The target is the Tol-pal system protein YbgF from a Gammaproteobacteria bacterium.

Target sequence, possibly a single domain: MELFEASRYAEALESFRELIISYPEGAYSADAYFWSGELYLVQQLFEDAREHYLVVVEKFIDHPRVADSLFKLGVLERALMNDQIANSYFSRVISEYPDTGAAELAKKSIEASNQKPN

Starting minibinder, the first template: MEELLKKLEGIVADLRALGNEEADEVADALAAKVEKQKKKIASGKGPTKEDIDEFKEAVIFIKGFLRILPVADPEMVEGILDSAEEATDLLP

Folding the sequences together gives this model.
Amino acid sequence: MELFEASRYAEALESFRELIISYPEGAYSADAYFWSGELYLVQQLFEDAREHYLVVVEKFIDHPRVADSLFKLGVLERALMNDQIANSYFSRVISEYPDTGAAELAKKSIEASNQKPN
Amino acid sequence: MEELLKKLEGIVADLRALGNEEADEVADALAAKVEKQKKKIASGKGPTKEDIDEFKEAVIFIKGFLRILPVADPEMVEGILDSAEEATDLLP
């Protein structure tokens, strides 16, 4: 099952790469980068995931996926035990995108960190 | 164009039938594009190159997106992928 899922993930990444190459500033490019990041994250390929989320944040500044990508960067850094960096991303989501679901999740993530002394 | 839009409306309905929140968002975005194009046809206007490119982008995205749905009915997903291929064949 996992090998079969890995094959599907590879096919999905190929489709997103085609979209990004053919329509680099198209309506779906930020979504393609975001979902590629998600696929790398679920496979624990953290450097590839970070790279793709950062493209959304840095290149697609006004896109709705920026808030989601900042939150996911926080989640990624938390998984790497980089709590200060993670909370920096979460705080950025909260301050810059306060009326989003990502901001609500970021608030919960900061609160959970405060209740887990390491 | 009308055959394409009918196929895309079917894809919208099938995406919504998956019961997945992200699929609903994809369906809503596609539905909005279809409605915009239907209004253009009703006013006597044909599709621009940009309109066609946006549909091409959407179909490519949907093909990739369907492959990442981890808890979806495989038979439904395969049917939507088939519909997306048919939509691709209808695009110039």
């Amino acid at each position: 099952m996992e090998l079969f899922e890995a094959s599907r993930y590879a096919e999905a990444l190929e489709s997103f790469r085609e979209l990004i190459i053919s329509y680099p500033e198209g309506a779906y490019s930020a979504d393609a980068y975001f979902w590629s990041g998600e696929l790398y994250l679920v496979q624990q390929l953290f450097e590839d995931a970070r790279e793709h989320y950062l493209v959304v944040v840095e290149k697609f500044i006004d896109h709705p996926r920026v808030a989601d990508s900042l939150f996911k960067l926080g989640v990624l850094e938390r998984a790497l035990m980089n709590d200060q960096i993670a909370n920096s991303y979460f705080s950025r989501v909260i301050s810059e995108y306060p009326d989003t679901g990502a901001a609500e999740l970021a608030k919960k993530s900061i609160e959970a960190s405060n209740q887990k002394p390491n | 164009m009308e055959e394409l839009l009918k196929k895309l409306e079917g894809i919208v309905a099938d995406l919504r039938a998956l019961g997945n929140e992200e699929a609903d968002e994809v369906a809503d975005a596609l539905a909005a594009k279809v409605e915009k194009q239907k209004k253009k046809i009703a006013s006597g206007k044909g599709p621009t190159k940009e309109d066609i490119d946006e549909f091409k982008e959407a179909v490519i995205f949907i093909k990739g997106f369907l492959r990442i749905l981890p808890v979806a009915d495989p038979e439904m997903v395969e049917g939507i992928l088939d519909s997306a291929e048919e939509a691709t064949d209808l695009l110039p």

All structures and binding effects described here are predictions, not measurements.

Q: What do the binder edits D53M, G64V and R67Y do together? In helix 3, D53 rests on target Y23 and G64 grazes target A12, S15 and F16. R67 touches target A12, salt-bridges target E11 and makes a backbone hydrogen bond to target R8.

A: Predicted binding is greatly reduced, so the template stays. M53 keeps its contact, V64 presses on the residues glycine grazed, and Y67 trades the salt bridge for a hydrogen bond. Crowding by valine is plausible, but the edits cannot be separated.

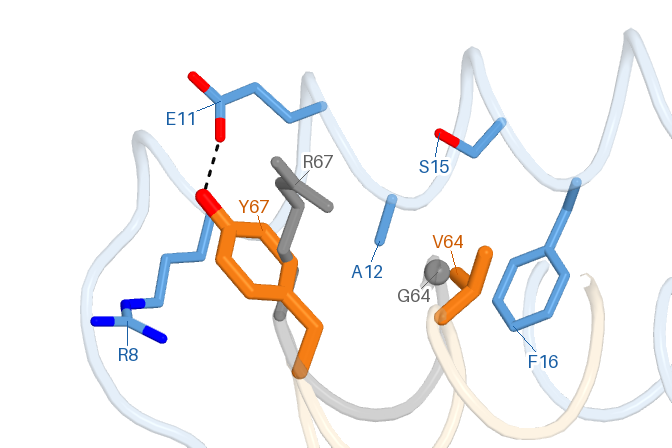
R67Y and G64V beside target R8, E11, A12, S15 and F16, with old side chains gray, new ones orange and target residues blue. Each close-up shows one of several predicted models, with close polar atoms joined by dashes; the text follows the consensus of the predictions, so the two can differ.

Q: How does R67W fare alone, replacing the arginine that pairs with target E11?

A: Predicted binding is essentially unchanged, and R67 stays. W67 loses the salt bridge but keeps the backbone bond and lies against target R8, E11 and A12. Either the charge pair matters little or aromatic packing compensates.

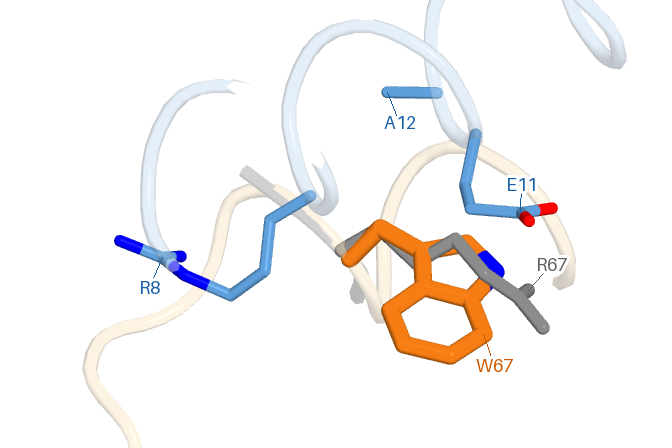
R67W with target R8, E11 and A12.

Q: F61, in helix 3, sits among target F16, L19, Y28, D31 and W35. What follows from F61L?

A: The mutant comes out behind in the prediction. L61 reaches the same residues plus target A32, so the difference is probably fit: a flat ring may suit these aromatic neighbors better than a branched chain.

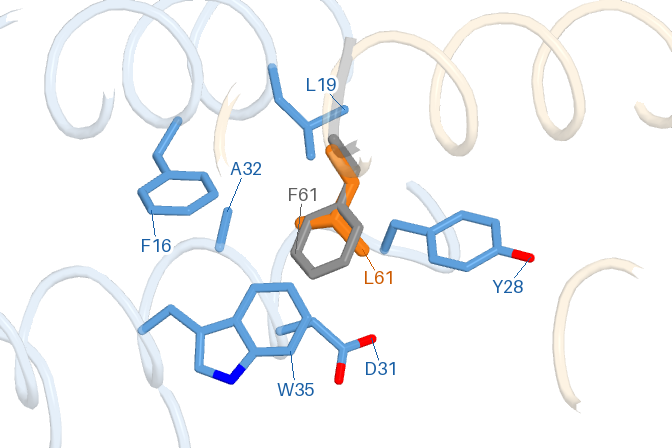
F61L among target F16, L19, Y28, D31, A32 and W35.

Q: I68 ends helix 3 against target W35 and L39. What does I68W do?

A: It is expected to hurt. W68 has the same partners, suggesting that the larger ring adds bulk where isoleucine already fits.

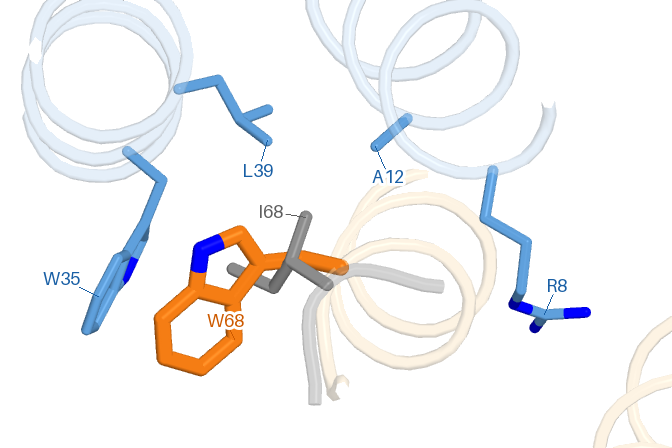
I68W with target R8, A12, W35 and L39.

Q: E25K in helix 2, K45E in a loop and M76L in helix 4 all replace residues with no lasting target contact. What is their joint effect?

A: Predicted binding is improved, and this mutant becomes the template. None of the new residues settles against the target, though binder F65 now meets target W35. An indirect change in packing or charge is possible, but the contacts do not single out an edit.

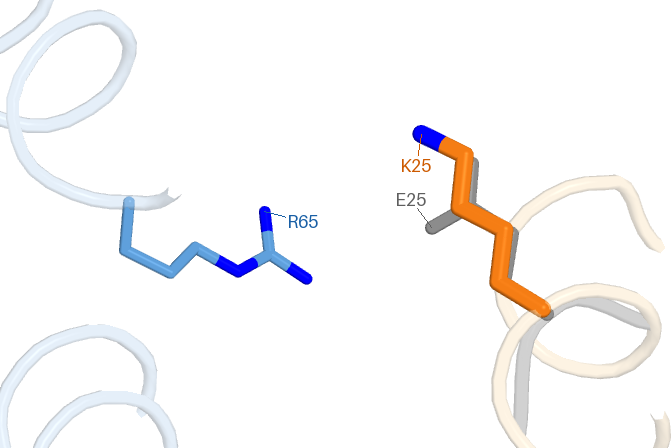
E25K with target R65.

Q: E57, in helix 3, lies against target Y23, G26 and Y28 and hydrogen-bonds to the backbone of target A27 and Y28. What happens with E57D?

A: The modelled interface deteriorates sharply. D57 touches target L19 and Y23 and still bonds to A27, but loses G26 and Y28. Since the charge is the same, glutamate's extra reach into this target loop probably matters.

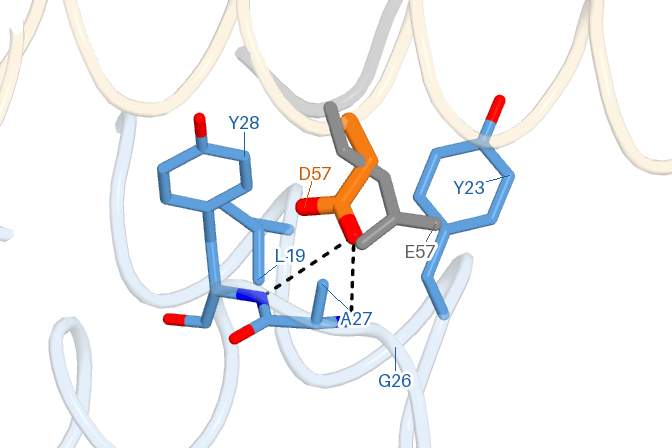
E57D with target L19, Y23, G26, A27 and Y28.

Q: A29, in the binder's helix 2, only brushes target Y28. How does A29D compare?

A: The prediction is about level, and the edit is not kept. Aspartate also just brushes the ring, so this position seems peripheral.

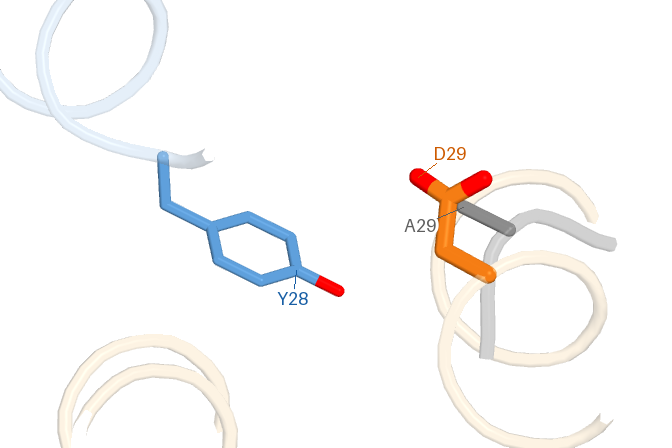
A29D beside target Y28.

Q: What about V71T, at a binder loop position with no consistent target contact?

A: Predicted binding is effectively unchanged, and V71 remains. Threonine also stays clear of the target, presumably leaving its hydroxyl no partner there.

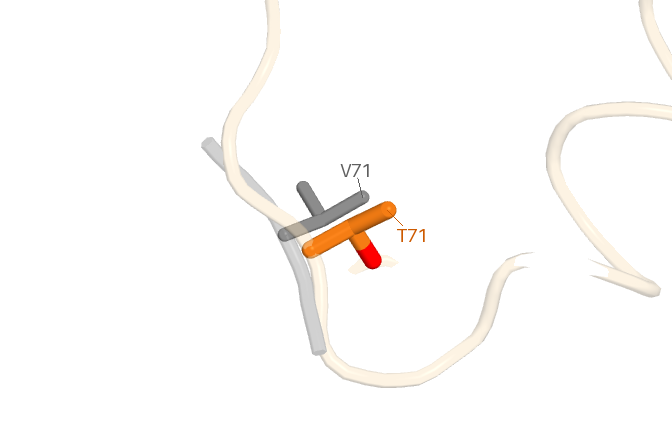
V71T, with no target residue near enough to draw.

Q: What comes of E22Q, A42E and G64A? In helix 2, E22 leans on target W35 and salt-bridges target R65, while A42 has no regular partner. G64 skims target A12, S15 and F16.

A: This mutant is less likely to bind, by the model. Q22 replaces the salt bridge with a hydrogen bond, E42 finds no partner, and A64 meets target F16. Binder I60 and R67 lose their packing on target E18 and E11, respectively. The lost charge or the added methyl group could be responsible.

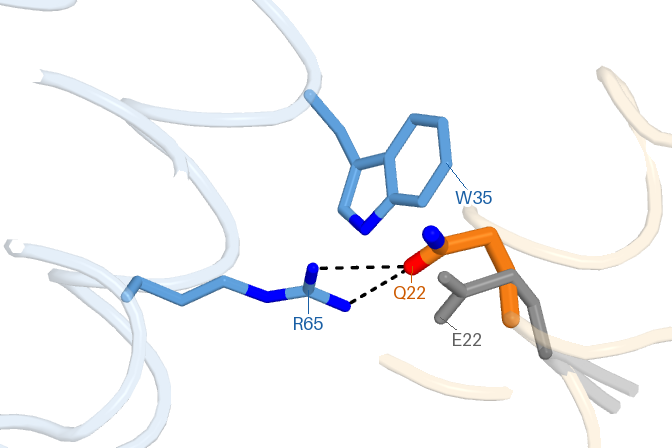
E22Q with target W35 and R65.

Q: I60, in helix 3, covers target S15, E18 and L19. What is the effect of I60V?

A: Predicted binding is reduced. Valine, a carbon smaller, reaches only target L19, suggesting that isoleucine's wider coverage of this helix is useful.

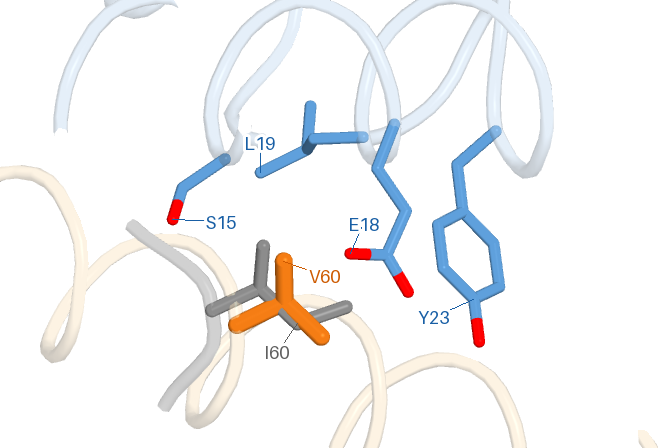
I60V with target S15, E18, L19 and Y23.

Q: K63, also in helix 3, lightly touches target S15. How does K63R fare?

A: It comes out roughly even in the prediction and is not adopted. R63 forms a salt bridge with target E18, but the cost of shedding water and fixing a flexible side chain may cancel the attraction.

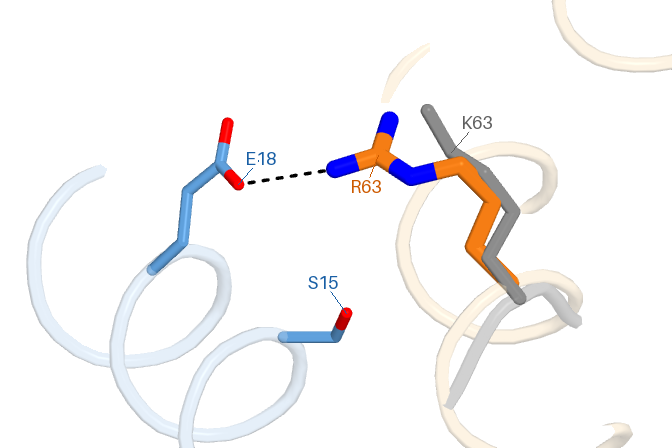
K63R with target S15 and E18.

Q: What do E22R, F65L and R67A do together? Binder E22 and F65, the latter in helix 3, both contact target W35, while E22 pairs with target R65 and R67 with target E11.

A: The mutant falls far behind in the prediction. R22 puts positive charge beside target R65, and neither it nor L65 packs against target W35. A67 keeps the backbone bond but loses the salt bridge. Repulsion and lost packing may both contribute.

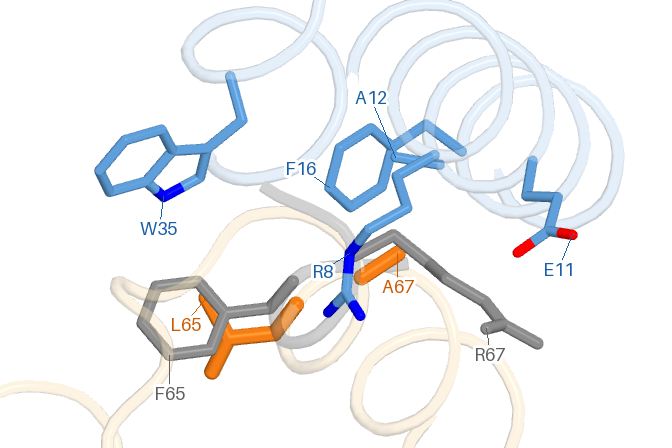
R67A and F65L with target R8, E11, A12, F16 and W35.

Q: How do K56N, G64Y and I68Y, all in helix 3, perform? K56 brushes target Y23, G64 lies close to target A12, S15 and F16, and I68 rests on target W35 and L39.

A: Predicted binding drops steeply. N56 still only brushes its neighbor. Y64 lies on target S15, F16 and L19 and hydrogen-bonds to E18, while Y68 switches to target R8, E11 and A12. Binder D53, I60 and R67 all lose packing, which suggests that the added bulk displaces the helix.

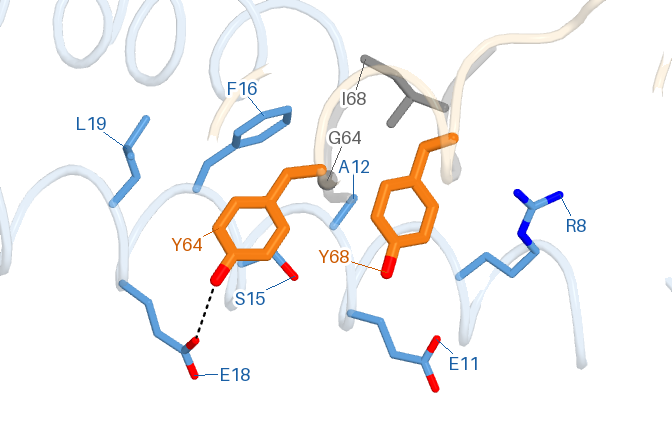
I68Y and G64Y with target R8, E11, A12, S15, F16, E18 and L19.

Q: What results from E22R, T48D and I60K? E22 engages target W35 and R65, loop residue T48 has no stable contact, and I60 spans target S15, E18 and L19.

A: The combination is expected to hurt badly. R22 keeps target W35 but loses the salt bridge, D48 stays unengaged, and K60 retains only target L19. The losses resemble those seen with E22Q and I60V, though their shares here are unknown.

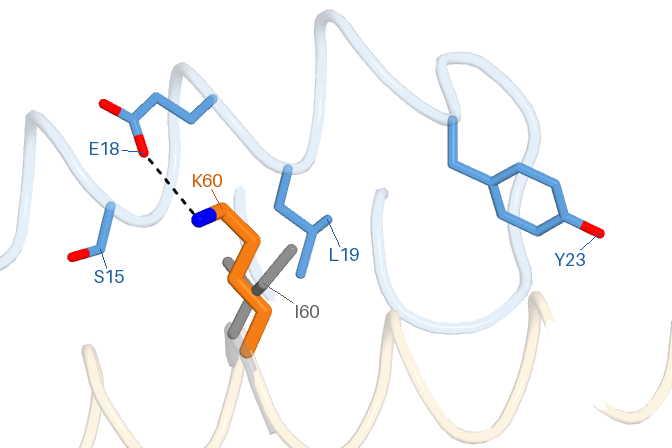
I60K with target S15, E18, L19 and Y23.

Q: And D53W, I60W and R67G? D53 contacts target Y23, I60 contacts target S15, E18 and L19, and R67 contacts target R8, E11 and A12.

A: By the model, this mutant is far less likely to bind. W53 stays on target Y23, and W60 touches target E18 and L19 and bonds to the backbone of S15. G67 keeps only its backbone bond. Glycine removes packing and may loosen the helix, but the tryptophans could also fit poorly.

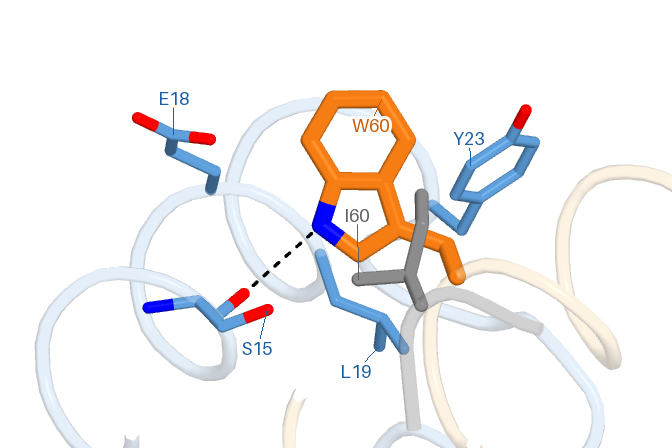
I60W with target S15, E18, L19 and Y23.

Q: K33, in helix 2, makes only glancing contact with target Y28 in the template. What does K33A do?

A: The modelled interface improves, and this mutant becomes the template. A33 has no persistent target contact, so contacts do not explain the gain. Alanine may stabilize the helix or leave more room for target Y28.

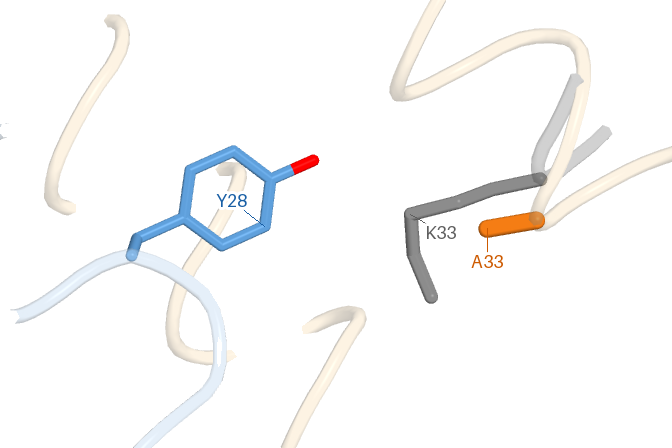
K33A beside target Y28.

Q: What is the effect of E22D, E57F and G64Y? E22 meets target W35 and R65, E57 bonds to the backbone of target A27 and Y28, and G64 grazes target A12, S15 and F16.

A: Predicted binding is much reduced. D22 keeps its partners but sits near the like-charged target D68. F57 spreads over target L19, Y23, G26, Y28 and S29 without the hydrogen bonds. Y64 presses on glycine's neighbors, while binder I60 and R67 again lose some packing. Any of these edits could contribute.

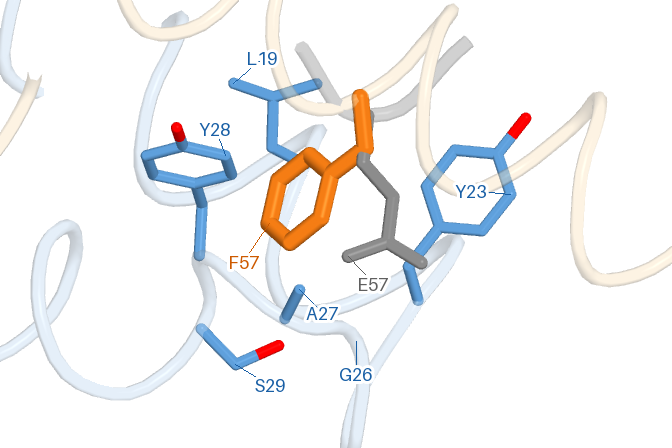
E57F with target L19, Y23, G26, A27, Y28 and S29.

The best design carries E25K, K33A, K45E and M76L. It comes out far ahead of the start in the prediction, with a confidently modelled interface.

Final sequence: MEELLKKLEGIVADLRALGNEEADKVADALAAAVEKQKKKIASGEGPTKEDIDEFKEAVIFIKGFLRILPVADPELVEGILDSAEEATDLLP

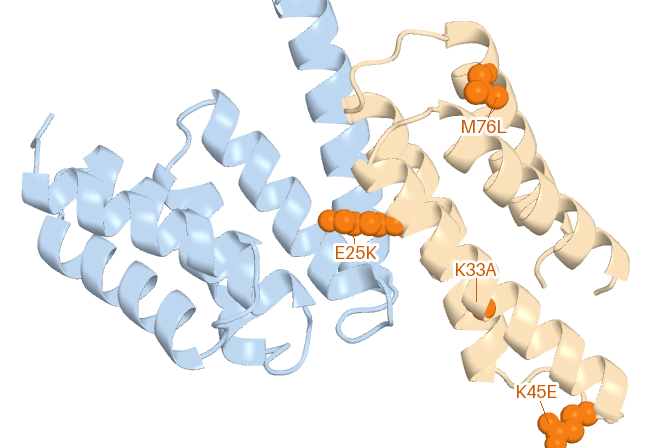
The final complex, with the target pale blue, the binder pale orange and side chains that differ from the start as orange spheres.

The predictions favor a binder whose helix 3 carries the interface. Single edits support glutamate at 57 to reach the backbone of target A27 and Y28, isoleucine at 60 over target E18 and L19, phenylalanine at 61 among target F16, Y28 and W35, and isoleucine at 68 against target W35 and L39. Position 67 accepts arginine or tryptophan.

Combined edits suggest, less firmly, keeping binder E22 opposite target R65, binder F65 on target W35, and glycine at 64, where every mutant with a larger residue falls behind. The predictions argue against shortening 57 or 60, swapping the ring at 61 for leucine, enlarging 68, or placing arginine at 22. The predicted gains come from edits at or beyond the rim of the interface that leave this core intact.